Scientist: The target is a bacterial plasmid maintenance system antidote protein of the XRE family: MLTTATMKRRPTPPGEMLLEEYLKPAGITQVALAAKMGVPIQRVNGIIAGRRAVTAETAILLSRALGTTPELWLNLQVAVDLWDAQQRMPRGRLVARAHAPAHPAGNPVARSVRRRDR

The starting nanobody, numbered sequentially along its chain, is: EVQLVESGGGLVQTGGSLRLSCTASGSISGFFFMGWYRQVPGTQYELVAGITSAGFTRYEDSVKGRFTISRDNAKNTLYLQMNSLKPEDTGMYYCAGRDGVTLRQSWGQGTQVTVSS

The two are predicted to dock like this:
Amino acid sequence: MLTTATMKRRPTPPGEMLLEEYLKPAGITQVALAAKMGVPIQRVNGIIAGRRAVTAETAILLSRALGTTPELWLNLQVAVDLWDAQQRMPRGRLVARAHAPAHPAGNPVARSVRRRDR
Amino acid sequence: EVQLVESGGGLVQTGGSLRLSCTASGSISGFFFMGWYRQVPGTQYELVAGITSAGFTRYEDSVKGRFTISRDNAKNTLYLQMNSLKPEDTGMYYCAGRDGVTLRQSWGQGTQVTVSS
């Protein structure tokens, strides 16, 4: 189970997981995977390089070709997307005023403990 | 947890054949990759042959053309047909399976293959 609350580093993107944990250990080429999925090689290459997100359709095709679940790929994509978005988005409320008089407000801490009802 | 048990090892003369079997205590359909690994005393484990759930196979160069891996999901069994055996094929052979979701690897206890000259 991977969540942003427990991760200290960027979670493994689906393309890296695909290449390092499935293709390389099993000796499957990107061309062979694309052929099995019935998609152009550029879709597989783009996912591996991190230039293309895994969509629901692609997750289903990957799961059929590799004997996994579609949720495995989608969950990896969601985790990395959420982490990336949090790095781009200011989280000033999470660190605001904790030590305002002595602490400069130039480096937000994105997931500071927040008190929130609901 | 799926348990794996190897069988079919033994003593055989150079040029002979053996068929190894690996029987699982449950379904192997969840294993993305299954393989046979061998260890020669004083060495690290080496993948001898592997097969995916979709039927992709890979073989160590030294066994290509002599060994054939196969997988029978209905019988929850992995096989290794070993032909034209050589003394360098001697070692402890282990069956292993890698779960397609958790990536955990399950290992058998091994079966000894000894090829006499």

All structures and binding changes here are computed predictions, not laboratory measurements.

I'm thinking about Q105S for the binder, where Gln105 in CDR3 has no steady target contact. Worth it?

Colleague: Not for binding; no change is expected. Serine makes no lasting contact either, which probably explains why. The starting design remains the parent.

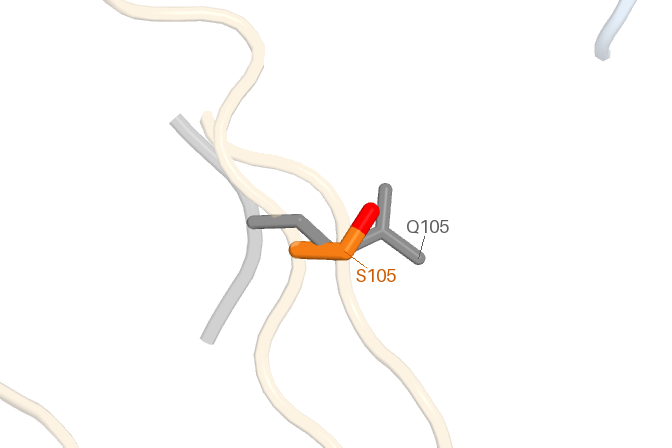
Q105S, with no target residue near enough to draw; close-ups show old side chains in gray, new ones in orange and target residues in blue. Only one of the repeated predictions is pictured each time, with dashes for its possible hydrogen bonds; the discussion ignores those that don't recur across predictions.

Scientist: In CDR3, Gly100's backbone hydrogen-bonds to target Tyr22, and Leu103 packs against target Glu21 and Tyr22. Is a variant with G100N and L103I a stronger binder than the parent?

Colleague: No, it is predicted to be weaker, and its placement is uncertain. Asparagine's bulk or isoleucine's branching near the backbone might disturb the fit around target Tyr22.

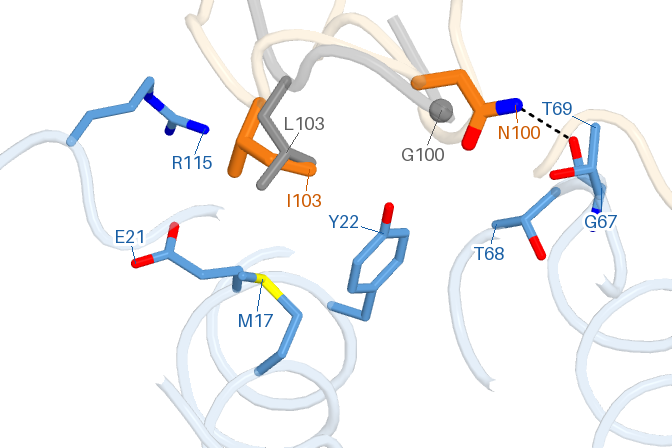
G100N and L103I near target Glu21, Tyr22 and Thr68.

Scientist: Binder Phe32 in CDR1 rests against target Tyr22, Ala26 and Leu66. After F32M with L103E, does the nanobody bind more or less avidly?

Colleague: Far less avidly, the predictions suggest, with no reliable pose. Losing a ring from that hydrophobic patch could hurt, as could placing a negative charge beside target Glu21.

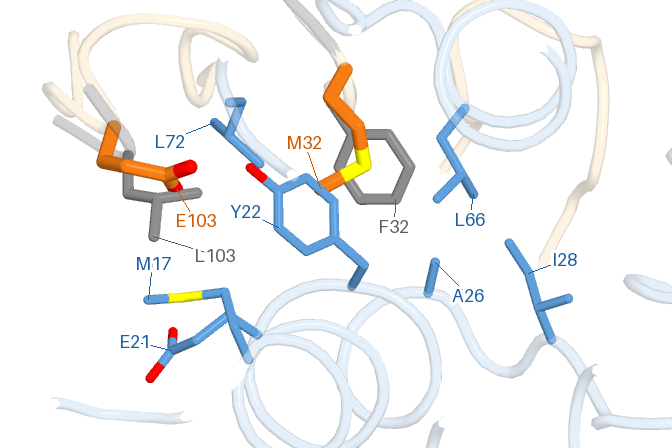
F32M and L103E laid onto the parent's pose, near target Glu21, Tyr22 and Leu66.

Scientist: Binder Phe33 touches target Ala26. Arg58 in CDR2 hydrogen-bonds to the backbone of target Pro25 and lies against Ala26 and Gly27. Is F33M with R58F worth making?

Colleague: Probably not; binding is predicted to fall sharply, and the docking is uncertain. Phenylalanine cannot donate arginine's hydrogen bond, though the methionine may also be responsible.

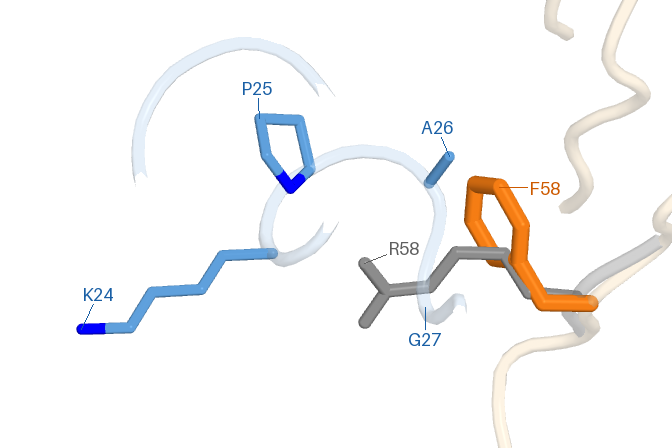
R58F laid onto the parent's pose, near target Pro25, Ala26 and Gly27.

Scientist: Thr52 in CDR2 only grazes target Ala26 and Ile28. Is the T52F variant a stronger binder?

Colleague: No, it is modelled as much weaker, without a dependable binding position. Light contact need not mean spare room, and a ring here probably crowds the interface.

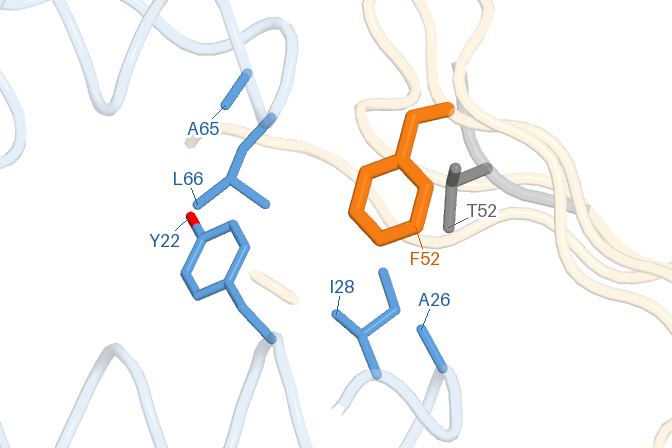
T52F near target Ala26 and Ile28.

Scientist: Phe56 in CDR2 packs against target Ile28, Ala32 and Lys36. After F56D, together with F33L and R58W at the positions touching target Ala26, is binding more or less avid?

Colleague: Much less avid, by prediction, and no clear pose emerges. Aspartate seems ill suited to covering target Ile28, and tryptophan may not replace arginine's backbone bond, but the three effects can't be separated.

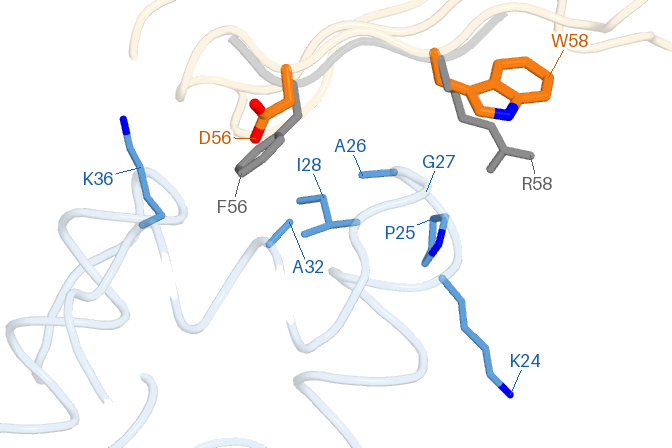
R58W and F56D laid onto the parent's pose, near target Pro25, Ile28 and Lys36.

Scientist: What about F33L with G100A, changing the binder's contact with target Ala26 and the residue bonded to target Tyr22? Worth it?

Colleague: Probably, yes. A gain in binding is predicted, and this becomes the parent. Binder Leu33 reaches target Pro25 as well as Ala26, while Ala100 keeps the backbone bond and adds packing on target Thr68. Either could help by filling a small gap.

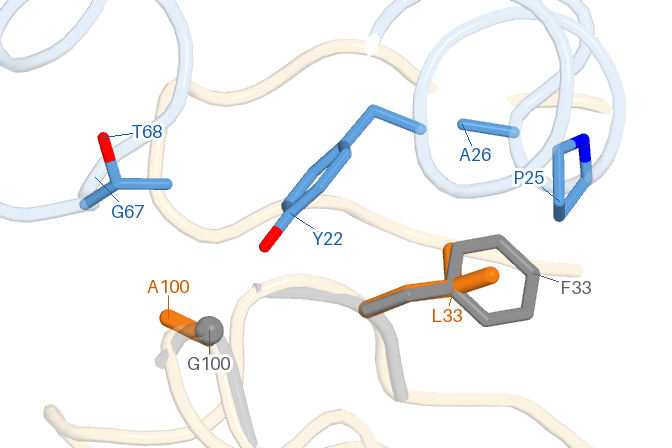
G100A and F33L near target Tyr22, Pro25, Ala26 and Thr68.

Scientist: Binder Phe32 and Phe56 cover target Leu66 and Ile28, among others. Does F32H with F56Q make a stronger binder?

Colleague: No, a far weaker one in the predictions, with no trustworthy pose. Both replacements are more polar and probably cover those hydrophobic residues poorly.

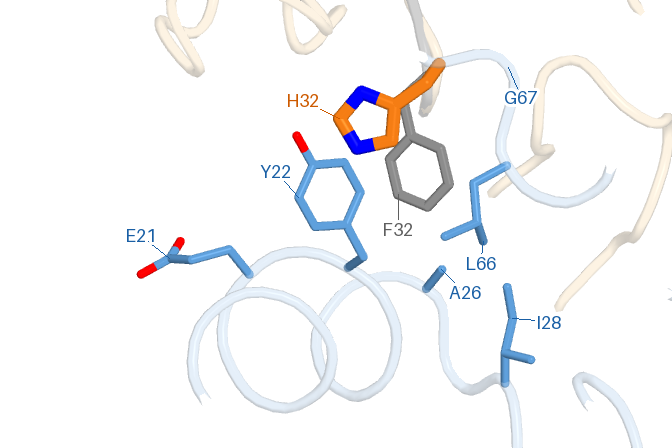
F32H laid onto the parent's pose, near target Tyr22, Ala26 and Leu66.

Scientist: Ala54 in CDR2 now just brushes target Lys36 and Ala65, and Val101 in CDR3 contacts target Leu72. After A54I and V101I, is binding more or less avid?

Colleague: More avid, the modelling suggests, so both are carried forward. Ile54 packs against target Lys36 and Ala65, plausibly closing a gap. Ile101 sits on target Thr68 instead of Leu72, and binder Ala100 loses its Thr68 contact. Neither substitution can take sole credit.

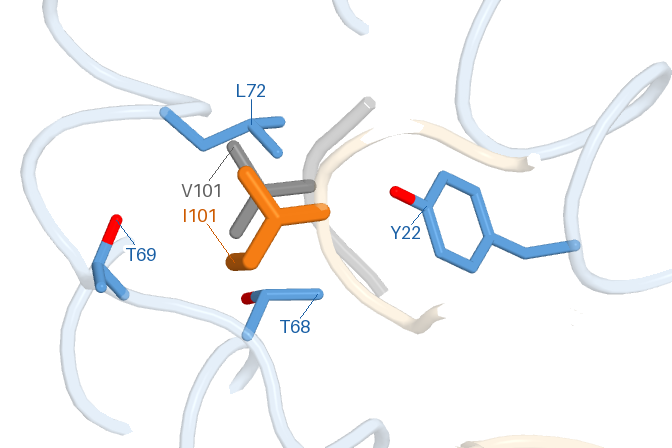
V101I near target Thr68 and Leu72.

Scientist: Binder Leu33 touches target Pro25 and Ala26, and Phe56 touches target Ile28 and Ala32. Are L33V and F56L worth making?

Colleague: Not for binding; little change is expected, so the parent stays. Val33 loses target Pro25, while Leu56 keeps both partners. Binder Ser53 gains a hydrogen bond to target Ala65's backbone, so small gains and losses may cancel.

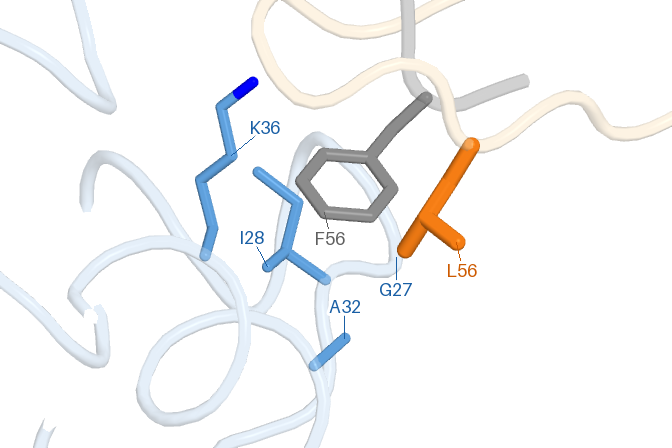
F56L near target Ile28, Ala32 and Lys36.

Scientist: Binder Ile54 lies against target Lys36 and Ala65. Is the I54D variant stronger than the parent?

Colleague: No, it is predicted to be weaker. Asp54 forms a salt bridge with target Lys36 but gives up the packing. The ion pair may not repay that loss and the cost of stripping water from a charge.

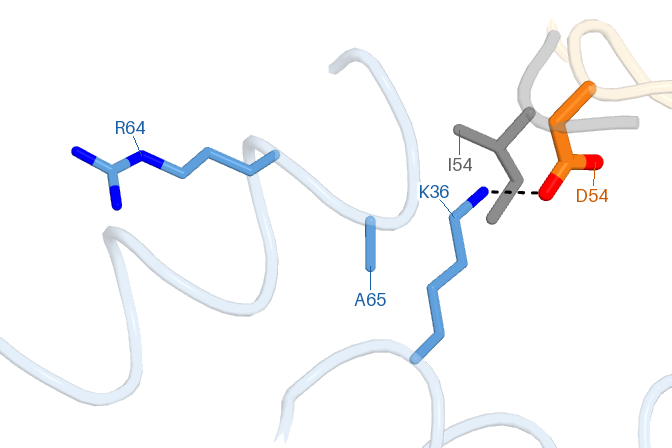
I54D near target Lys36 and Ala65.

Scientist: Binder Ser53 skims target Leu66 and Gly67, Phe56 meets target Ile28 and Ala32, and Ile101 meets target Thr68. After S53G, F56W and I101N, is binding more or less avid?

Colleague: More avid, according to the predictions, making this the parent. Gly53 has no steady contact, but Trp56 spans target Ile28 and Lys36. Asn101 packs on target Thr68 and Leu72 and hydrogen-bonds to Thr69's backbone, while binder Ala100 regains Thr68. The broader ring and added bond are plausible contributors.

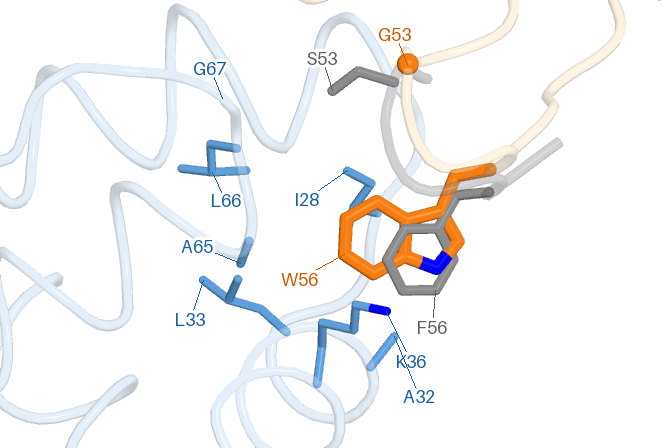
F56W and S53G near target Ile28, Lys36 and Leu66.

Scientist: I'm considering W56F and N101V, restoring the starting residues at those contacts with target Lys36 and Thr69. Worth it?

Colleague: Probably not; binding is predicted to fall. Phe56 trades target Lys36 for Ala32, and Val101 keeps the packing but loses the hydrogen bond. Since Gly53 is still present, this suggests that Trp56, Asn101 or both matter.

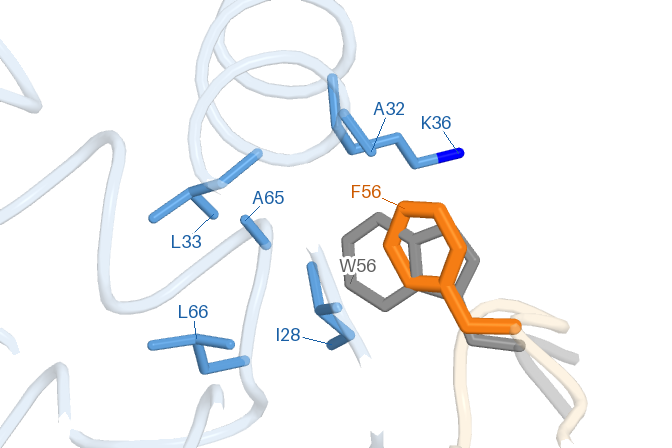
W56F near target Ile28, Ala32 and Lys36.

Scientist: Arg98 in CDR3 forms a salt bridge and a backbone hydrogen bond with target Glu21. Is R98L stronger than the parent when paired with N101F, at the residue bonded to target Thr69?

Colleague: No, far weaker, as modelled. Leu98 hardly reaches target Glu21, and Phe101 only packs against target Thr69. Neither side chain can make the former polar bonds, which likely explains the drop.

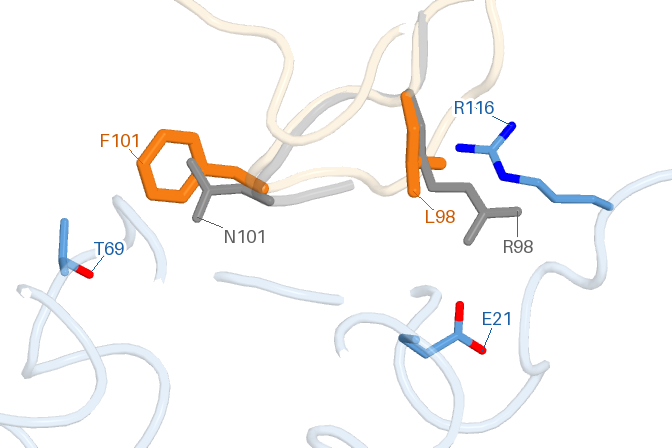
N101F and R98L near target Glu21 and Thr69, with the parent laid onto the new pose.

Scientist: Binder Phe32 now contacts target Tyr22, Ala26, Ile28 and Leu66. After F32Y, with R98K opposite target Glu21, is binding more or less avid?

Colleague: Less avid, the predictions indicate. Tyr32 gains a hydrogen bond to target Tyr22's backbone but loses Ile28. Lys98 keeps the charge yet forms no salt bridge, so arginine's reach and forked tip may matter, although the tyrosine could share the blame.

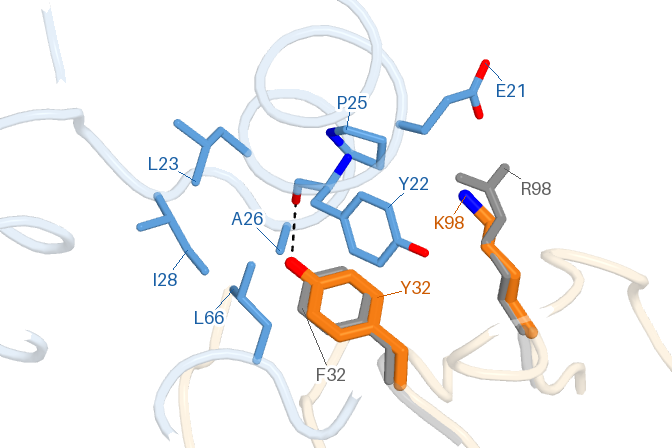
F32Y and R98K near target Glu21, Tyr22 and Ile28.

Scientist: In this parent, binder Ile54 packs only on target Lys36. Is I54Q worth making?

Colleague: Probably, yes. A gain is predicted, and Gln54 is carried forward. It packs against target Ala65 and Leu66 instead. Alongside the aspartate result, this suggests that polarity is acceptable here if the side chain is neutral and long enough to pack.

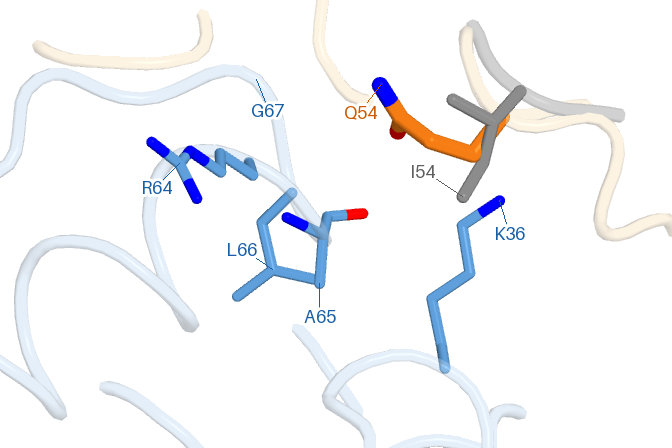
I54Q near target Lys36, Ala65 and Leu66.

Scientist: Binder Leu103 still rests on target Glu21 and Tyr22. Is the L103A variant a stronger binder?

Colleague: No, it is expected to be weaker. Alanine scarcely reaches either residue, and the lost packing apparently outweighs the extra contact that binder Asn101 makes with target Thr69.

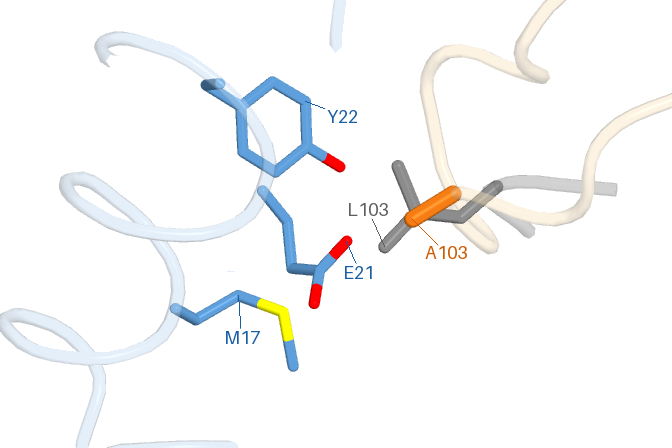
L103A near target Glu21 and Tyr22.

Scientist: Binder Arg58 hydrogen-bonds to the backbone of target Lys24 and Pro25, and Ala100 touches target Tyr22 and Thr68. After R58Y and A100L, is binding more or less avid?

Colleague: Far less avid, by prediction. Tyr58 loses both bonds and touches only target Gly27. Leu100 keeps its contacts and adds target Gly67, but binder Asn101 loses its hold on target Thr68 and Thr69, perhaps pushed aside by the leucine. Either loss could be costly.

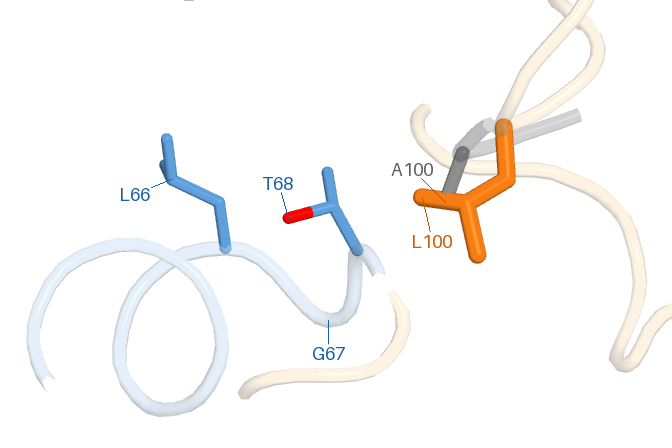
A100L near target Leu66, Gly67 and Thr68.

Scientist: And L103Y, at the binder's leucine against target Glu21 and Tyr22? Worth it?

Colleague: Probably not; binding is predicted to drop. Tyrosine keeps target Tyr22 but swaps Glu21 for Met17. With alanine also unfavorable, this site seems to prefer leucine's intermediate size and shape.

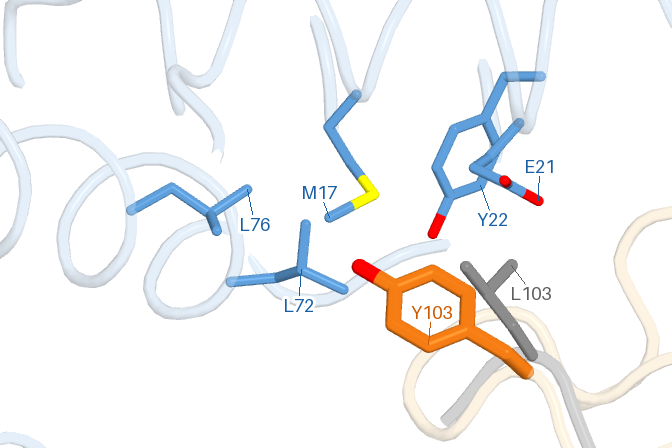
L103Y near target Met17, Glu21 and Tyr22.

Scientist: Which design is best overall, and what does this target want?

Colleague: The I54Q variant, which differs from the start by F33L, S53G, A54Q, F56W, G100A and V101N. It is predicted to bind far better than the start, with a confidently modelled interface: EVQLVESGGGLVQTGGSLRLSCTASGSISGFFLMGWYRQVPGTQYELVAGITGQGWTRYEDSVKGRFTISRDNAKNTLYLQMNSLKPEDTGMYYCAGRDANTLRQSWGQGTQVTVSS

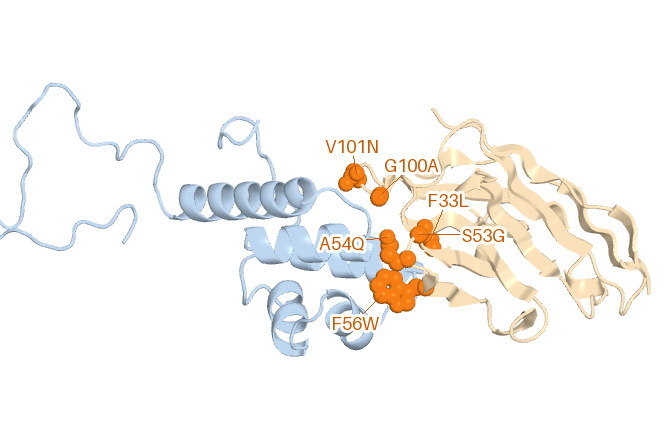
The final complex, with the target pale blue, the binder pale orange and side chains that differ from the start as orange spheres.

Colleague: The predictions favor hydrophobic cover from the binder: Phe32 over target Tyr22, Ala26, Ile28 and Leu66, Leu33 on target Pro25 and Ala26, Trp56 across target Ile28 and Lys36, and Leu103 against target Glu21 and Tyr22. Neutral Gln54 suits target Ala65 and Leu66.

They also favor polar anchors around that patch: binder Arg58 bonding to the backbone of target Lys24 and Pro25, Arg98 pairing with target Glu21, a small Ala100 whose backbone bonds to target Tyr22, and Asn101 reaching target Thr69's backbone.

Single substitutions argue against a ring at binder position 52, aspartate at 54, and alanine or tyrosine at 103. Less certainly, because the changes come in combinations, the predictions discourage replacing either arginine, making 32 or 56 polar, or enlarging 100 beyond alanine.